The target was a DUF6415 family natural product biosynthesis protein from Streptomyces.

Target sequence: MNGTSLETQGLPLAPVTVRAAAAWFIAQPTLPRHGTVKGFEADFRKVLDALIPRAEELAAALPTDDVTAKVALAGVRKARQRLDEPEAAGLHGEVERVKQIARSVIAMCNHYDSLSGVRTCLLCDKPIEDSDAWEHYQQAGLTGGPAQPGRVHVACARTVRRP

Starting minibinder: SDDDEILIEKLVFLLNMIQRMIPMNRGKDDKDVEKFARRMLRDFLKGNKKLEKKLMKVVKKFIKKGSGFESNRTLRKILKKAVKDN

Folding the sequences together gives this model.
Amino acid sequence: MNGTSLETQGLPLAPVTVRAAAAWFIAQPTLPRHGTVKGFEADFRKVLDALIPRAEELAAALPTDDVTAKVALAGVRKARQRLDEPEAAGLHGEVERVKQIARSVIAMCNHYDSLSGVRTCLLCDKPIEDSDAWEHYQQAGLTGGPAQPGRVHVACARTVRRP
Amino acid sequence: SDDDEILIEKLVFLLNMIQRMIPMNRGKDDKDVEKFARRMLRDFLKGNKKLEKKLMKVVKKFIKKGSGFESNRTLRKILKKAVKDN
């Protein structure tokens, strides 16, 4: 569970908070003033500067052929590419450039969660916290979902099985 | 105390982001920024309702002031007092 400020050492804010702010920025329909765009860019750069090394450290602890690690490292490469993009000639271009950086913030938050072992219950779509009782679950045909292995809260599994 | 300093640094970052959102919301309902800020603070402070209430008073002052920005020094002073009192 990412949610407390003190449990996200080295990050400016918890991933859930940073992701929400980046999504908010992307969704805004109006063009902000140049100084506001540069302020958000600085914020997003600070986030990526902290997240990228953390993601690389977590990926390095996994096998070289691990799919989650490969996907996360591809995200790191994209984020660095976007951080290296030159300033655009005008405000519209700068807003779009910073929106791409914000998209990398969201992506890197998602990769960090995946590398950190954050898992979502297949039945309720809420996070499975370290203290939660969970079990392996394979949902095939009984609820109309695809046959995929995953995790569910024990309480959620009991609800499905009760009738 | 070291945990308090970490918290203050993160709150400065959060409050600066909130301050930047205010001018982007020009011509919209100020309640949209206030609601978003409250959600961010609530998630960050994890049930410390007294501190959340104090910091929402600060956010409401930012909204009333408009495009003016408080310096990091001022934010740290406000936050040190609010955190110490809780």

All structures and binding outcomes here were predicted by computer, not measured.

## Trial 1

Together, the binder mutations Arg20→Tyr, Asp43→Leu and Phe44→Thr were predicted to destabilize the complex severely. Arg20 had formed a salt bridge with target Asp43, which tyrosine cannot do, and Phe44 had touched target Leu13. The binder's own Asp43 had no steady partner. The variant could not be placed reliably, and no single mutation could be blamed.

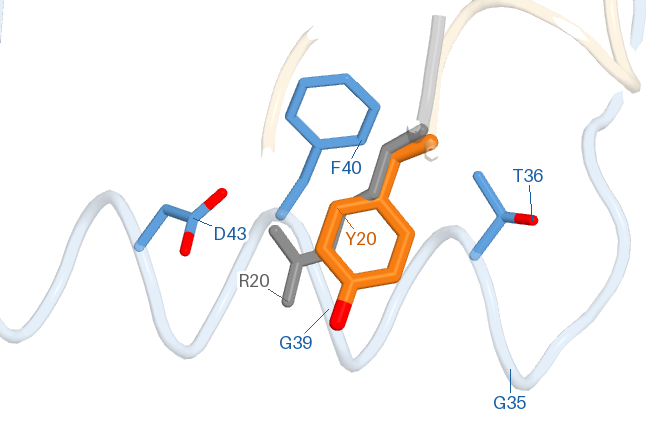
Arg20→Tyr overlaid on the earlier pose near target Gly39, Phe40 and Asp43, with the old side chain gray, the new one orange and target residues blue. In every panel, a dashed line is a polar contact in that particular model; the discussion ignores those that don't recur across predictions.

## Trial 2

Met24→Ile, in the binder's first helix, was disfavored by the calculation. Methionine had nestled among target Trp24, Phe25, Gln28, Pro32, Thr36 and Phe40. Isoleucine kept most of these but lost Phe25, perhaps through its shorter reach. Binder Lys28 also lost its hydrogen bond to target Gln28.

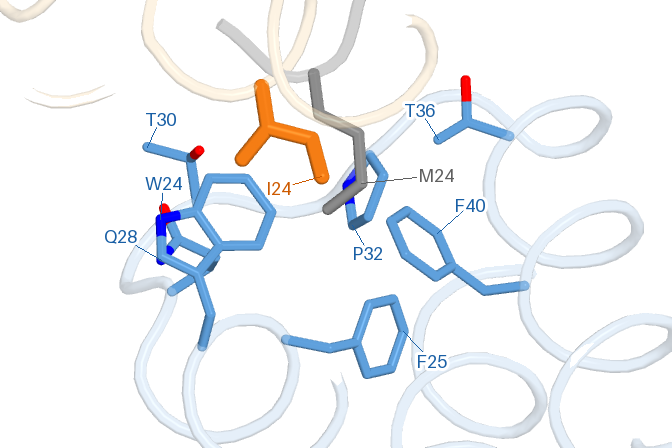
Met24→Ile among target Trp24, Phe25, Gln28 and Phe40.

## Trial 3

Met17→Tyr was predicted to diminish binding sharply. The flexible methionine had lain against target Ala21 and Asp43, where a rigid ring may not fit, although the model offered no dependable arrangement to confirm this.

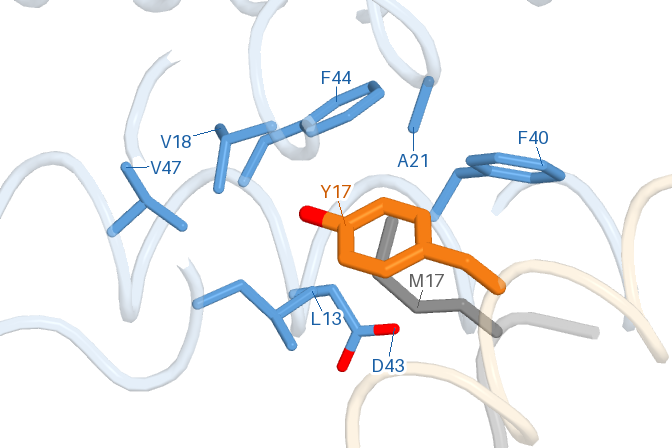
Met17→Tyr near target Ala21, Phe40 and Asp43.

## Trial 4

The calculation strongly disfavored Arg20→Ile, Met24→Asp and Lys46→Asp as a set, and left the binder's position uncertain. They removed the salt bridge, put a charge in a largely hydrophobic pocket and replaced a loop residue touching target Thr4. Either of the first two could plausibly have been costly.

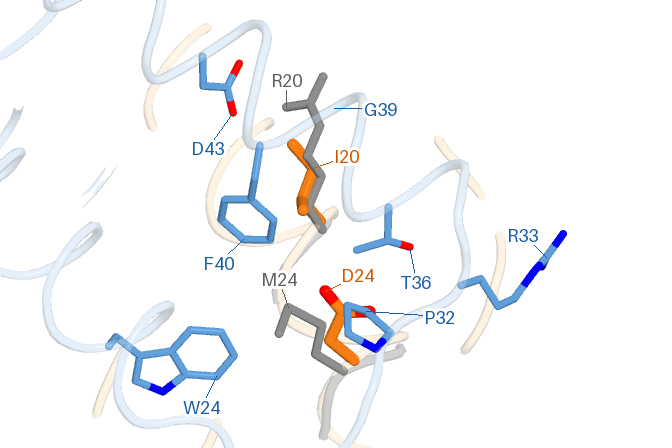
Met24→Asp and Arg20→Ile overlaid on the earlier pose near target Trp24, Phe40 and Asp43.

## Trial 5

Lys46→Gln was predicted to be harmless, though no help. The loop's contact with target Thr4 disappeared, while binder Lys10 gained a hydrogen bond to the backbone of target Leu11. The starting sequence remained the working design.

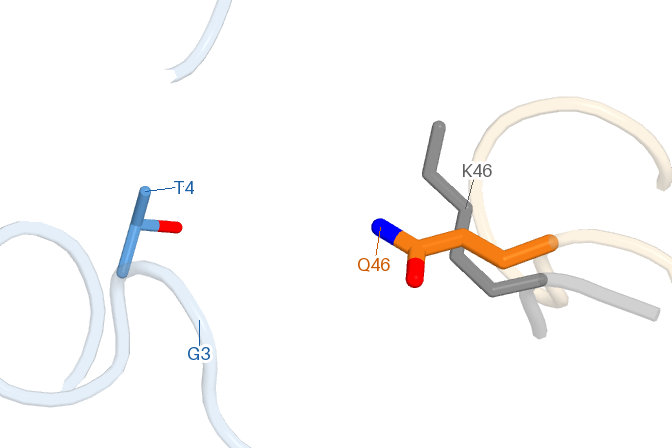
Lys46→Gln near target Gly3 and Thr4.

## Trial 6

Predicted binding was essentially unchanged by Asp3→Glu, which was not kept. Aspartate had only grazed target Leu6, and glutamate preserved the charge without finding a lasting partner.

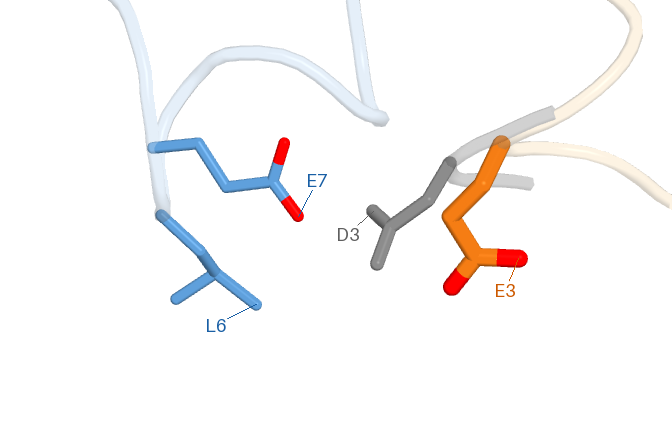
Asp3→Glu near target Leu6 and Glu7.

## Trial 7

Met24→Trp, Asn25→Val and Phe62→Leu were jointly predicted to stabilize the complex, and became part of the working design. Tryptophan kept methionine's neighbors, reached target Leu31 and hydrogen-bonded with target Thr30. Its broad ring seemed suited to this aromatic-rich pocket.

Valine met target Trp24, where asparagine had made no steady contact, and binder Asp32 gained a hydrogen bond to that same residue. Position 62, in the third helix, stayed off the interface. How much each mutation contributed was unresolved.

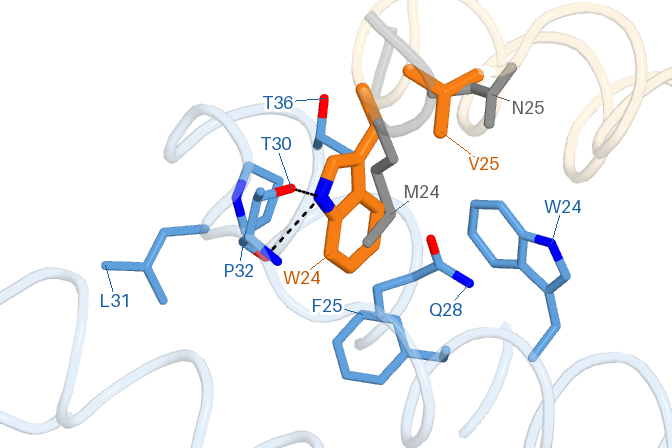
Met24→Trp and Asn25→Val beside target Trp24, Phe25, Thr30 and Leu31.

## Trial 8

Met21→Trp was predicted to be very harmful. Tryptophan retained methionine's contacts with target Trp24 and Phe40 and added Phe25. However, binder Asp32 lost its hydrogen bond and binder Met40 left target Ala20, suggesting that the extra bulk displaced the second helix.

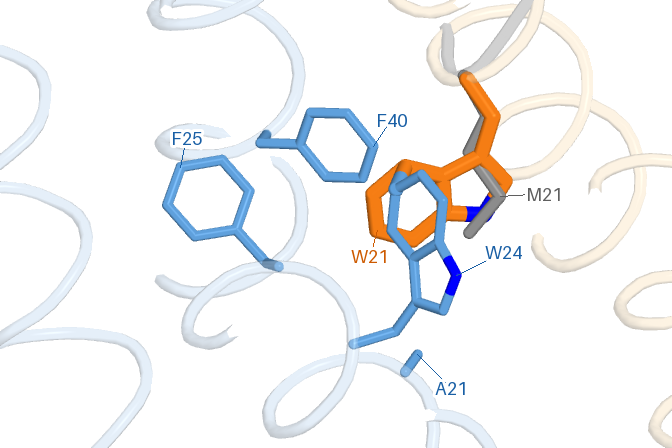
Met21→Trp near target Trp24, Phe25 and Phe40, with the old binder overlaid on the new pose.

## Trial 9

With Met17→Lys, the complex was predicted to be far less stable, and no trustworthy pose emerged. Lysine might have paired with target Asp43, but its charge probably suited the nonpolar surface around target Ala21 poorly. Taken with the tyrosine result, this suggested a site wanting both slimness and hydrophobicity.

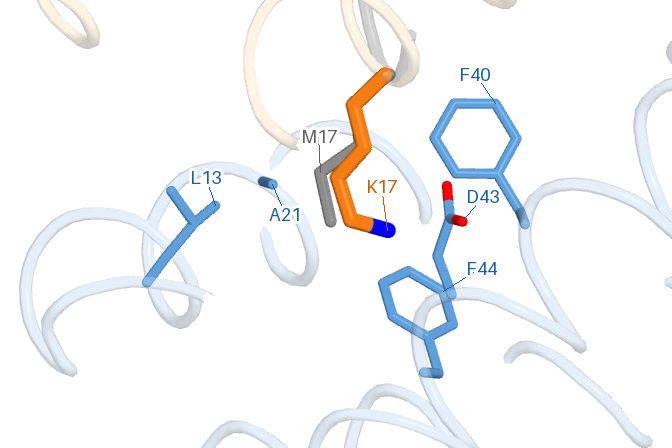
Met17→Lys overlaid on the earlier pose near target Ala21, Phe40 and Asp43.

## Trial 10

The calculation was indifferent to Lys46→Pro, and the working design kept lysine. Neither residue steadily touched the target, so this loop position appeared tolerant even of proline's rigid backbone.

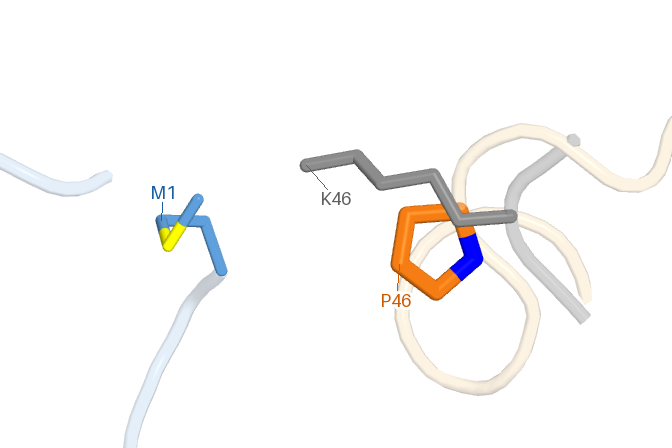
Lys46→Pro near target Met1.

## Trial 11

Combining Phe13→Tyr, Arg20→Asn and Asp32→Ser was predicted to diminish binding greatly. Phe13 had rested among target Pro12, Leu13, Asp43, Lys46 and Val47, where an added hydroxyl might be awkward. The other mutations replaced the salt-bridging arginine and the hydrogen-bond partner of target Trp24. With no credible pose, the cause stayed open.

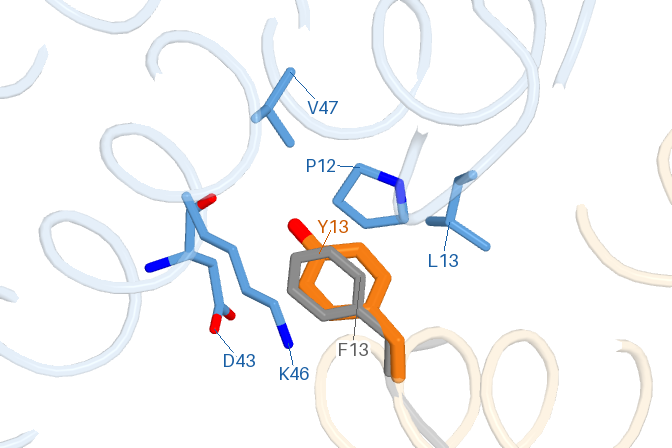
Phe13→Tyr overlaid on the earlier pose among target Pro12, Leu13, Asp43, Lys46 and Val47.

## Trial 12

Lys10→Arg, Phe13→His and Met17→Glu, all in the first helix, were heavily disfavored by the calculation, which could not settle the binder in place. Lys10 had touched target Pro12, and arginine kept its charge. The other changes made hydrophobic positions polar, and glutamate may also have repelled target Asp43.

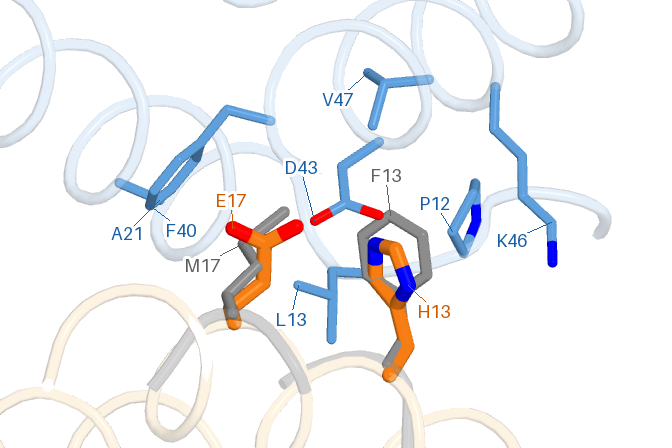
Phe13→His and Met17→Glu overlaid on the earlier pose near target Leu13, Ala21 and Asp43.

## Trial 13

Met40→Ala was predicted to boost binding and joined the working design. Methionine had pressed against target Thr17 and Ala20, whereas alanine merely brushed Thr17. Binder Phe36 now reached Thr17, and binder Lys10 hydrogen-bonded to the backbone of target Glu7, though Asp32's hydrogen bond and some other contacts vanished. The smaller side chain may have let the second helix sit more comfortably.

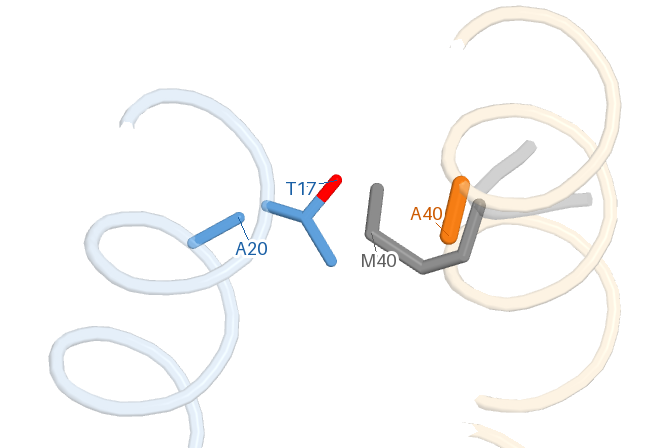
Met40→Ala beside target Thr17 and Ala20.

## Trial 14

Tried alone, the binder's Asp43→Leu was predicted to be harmful. It removed a like-charge pairing with target Glu7 and added contacts with target Val16, Leu123 and Cys124. Yet binder Phe36 lost target Thr17, and binder Arg26 approached the similarly charged target Arg33. The new contacts may have come at the price of a poorer overall fit.

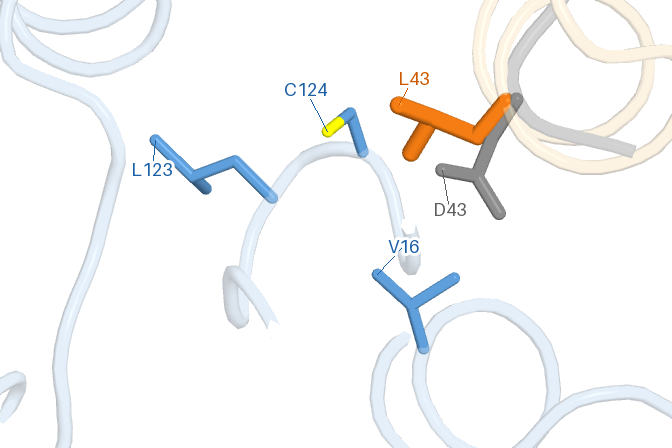
Asp43→Leu near target Val16, Leu123 and Cys124, with the old binder overlaid on the new pose.

## Trial 15

The calculation strongly disfavored Phe36→Leu. From the second helix, phenylalanine had covered target Thr17, Ala20 and Ala21, while leucine touched only target Trp24. Those small target side chains probably offered a shallow surface better covered by a flat ring.

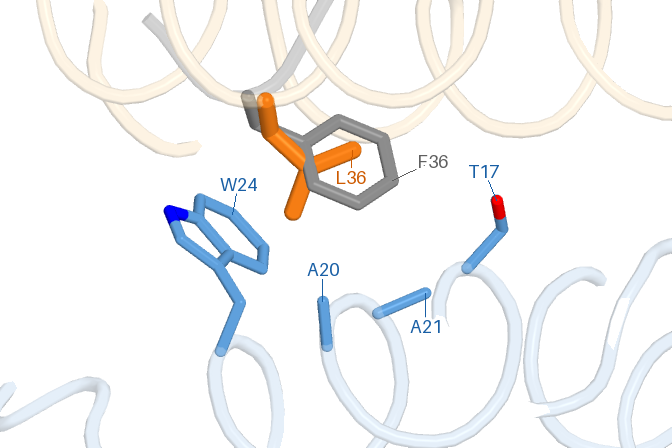
Phe36→Leu near target Thr17, Ala20, Ala21 and Trp24.

## Trial 16

Lys10→Trp, Met17→Phe and Trp24→Arg were together predicted to destabilize the complex greatly, leaving no convincing pose. They replaced the lysine bonded to target Glu7's backbone, tried another ring at position 17 and put a charge in the aromatic pocket. The last two echoed earlier setbacks, but their effects could not be separated.

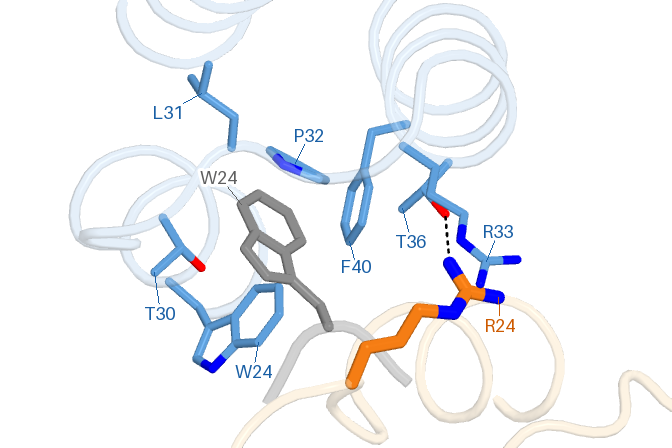
Binder Trp24→Arg among target Trp24, Thr30, Pro32 and Phe40.

## Trial 17

Pro23→Glu was predicted to be helpful and was carried forward. Neither residue steadily touched the target. Binder Val33 gained contact with target Trp24, but backbone hydrogen bonds to target Glu7 and Thr30 were lost, and binder Arg26 neared target Arg33. These shifts did not clearly explain the gain, though removing a proline may have eased strain in the first helix.

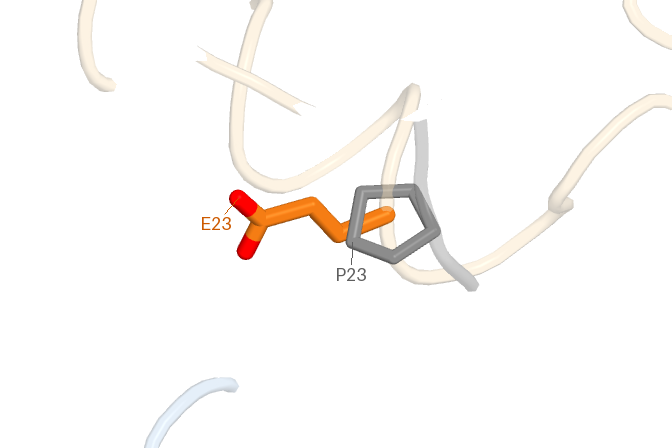
Pro23→Glu, with no target residue close enough to draw.

## What the predictions favored

The best design carried Pro23→Glu, Met24→Trp, Asn25→Val, Met40→Ala and Phe62→Leu. It was predicted to bind far better than the start, with a confidently modelled interface.

Final sequence: SDDDEILIEKLVFLLNMIQRMIEWVRGKDDKDVEKFARRALRDFLKGNKKLEKKLMKVVKKLIKKGSGFESNRTLRKILKKAVKDN

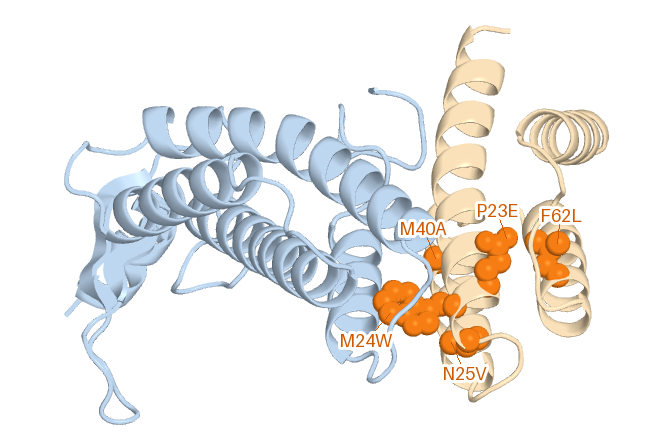
The whole final complex, with the target pale blue, the binder pale orange and side chains that differ from the start as orange spheres.

The predictions favored a mostly hydrophobic face on the binder's first helix. Slim, flexible methionines at 17 and 21 suited the surface around target Ala21 and Phe40. Tryptophan at 24 filled the pocket lined by target Trp24, Phe25 and Pro32, with Val25 alongside, though both arrived in one combined trial. Binder Phe13 against target Pro12 and Leu13, and binder Arg20 paired with target Asp43, also looked worth keeping, although neither was changed alone.

On the second helix, the calculation preferred an aromatic ring at 36, over target Thr17, Ala20 and Ala21, and a small residue at 40. Away from the interface, glutamate beat proline at 23, while positions 3 and 46 tolerated the changes tried.

The choices to avoid were rings or charges at binder position 17, extra bulk at 21, isoleucine or probably a charge at 24, and leucine at 36 or 43. New contacts did not guarantee better predicted binding when the rest of the interface shifted to make them.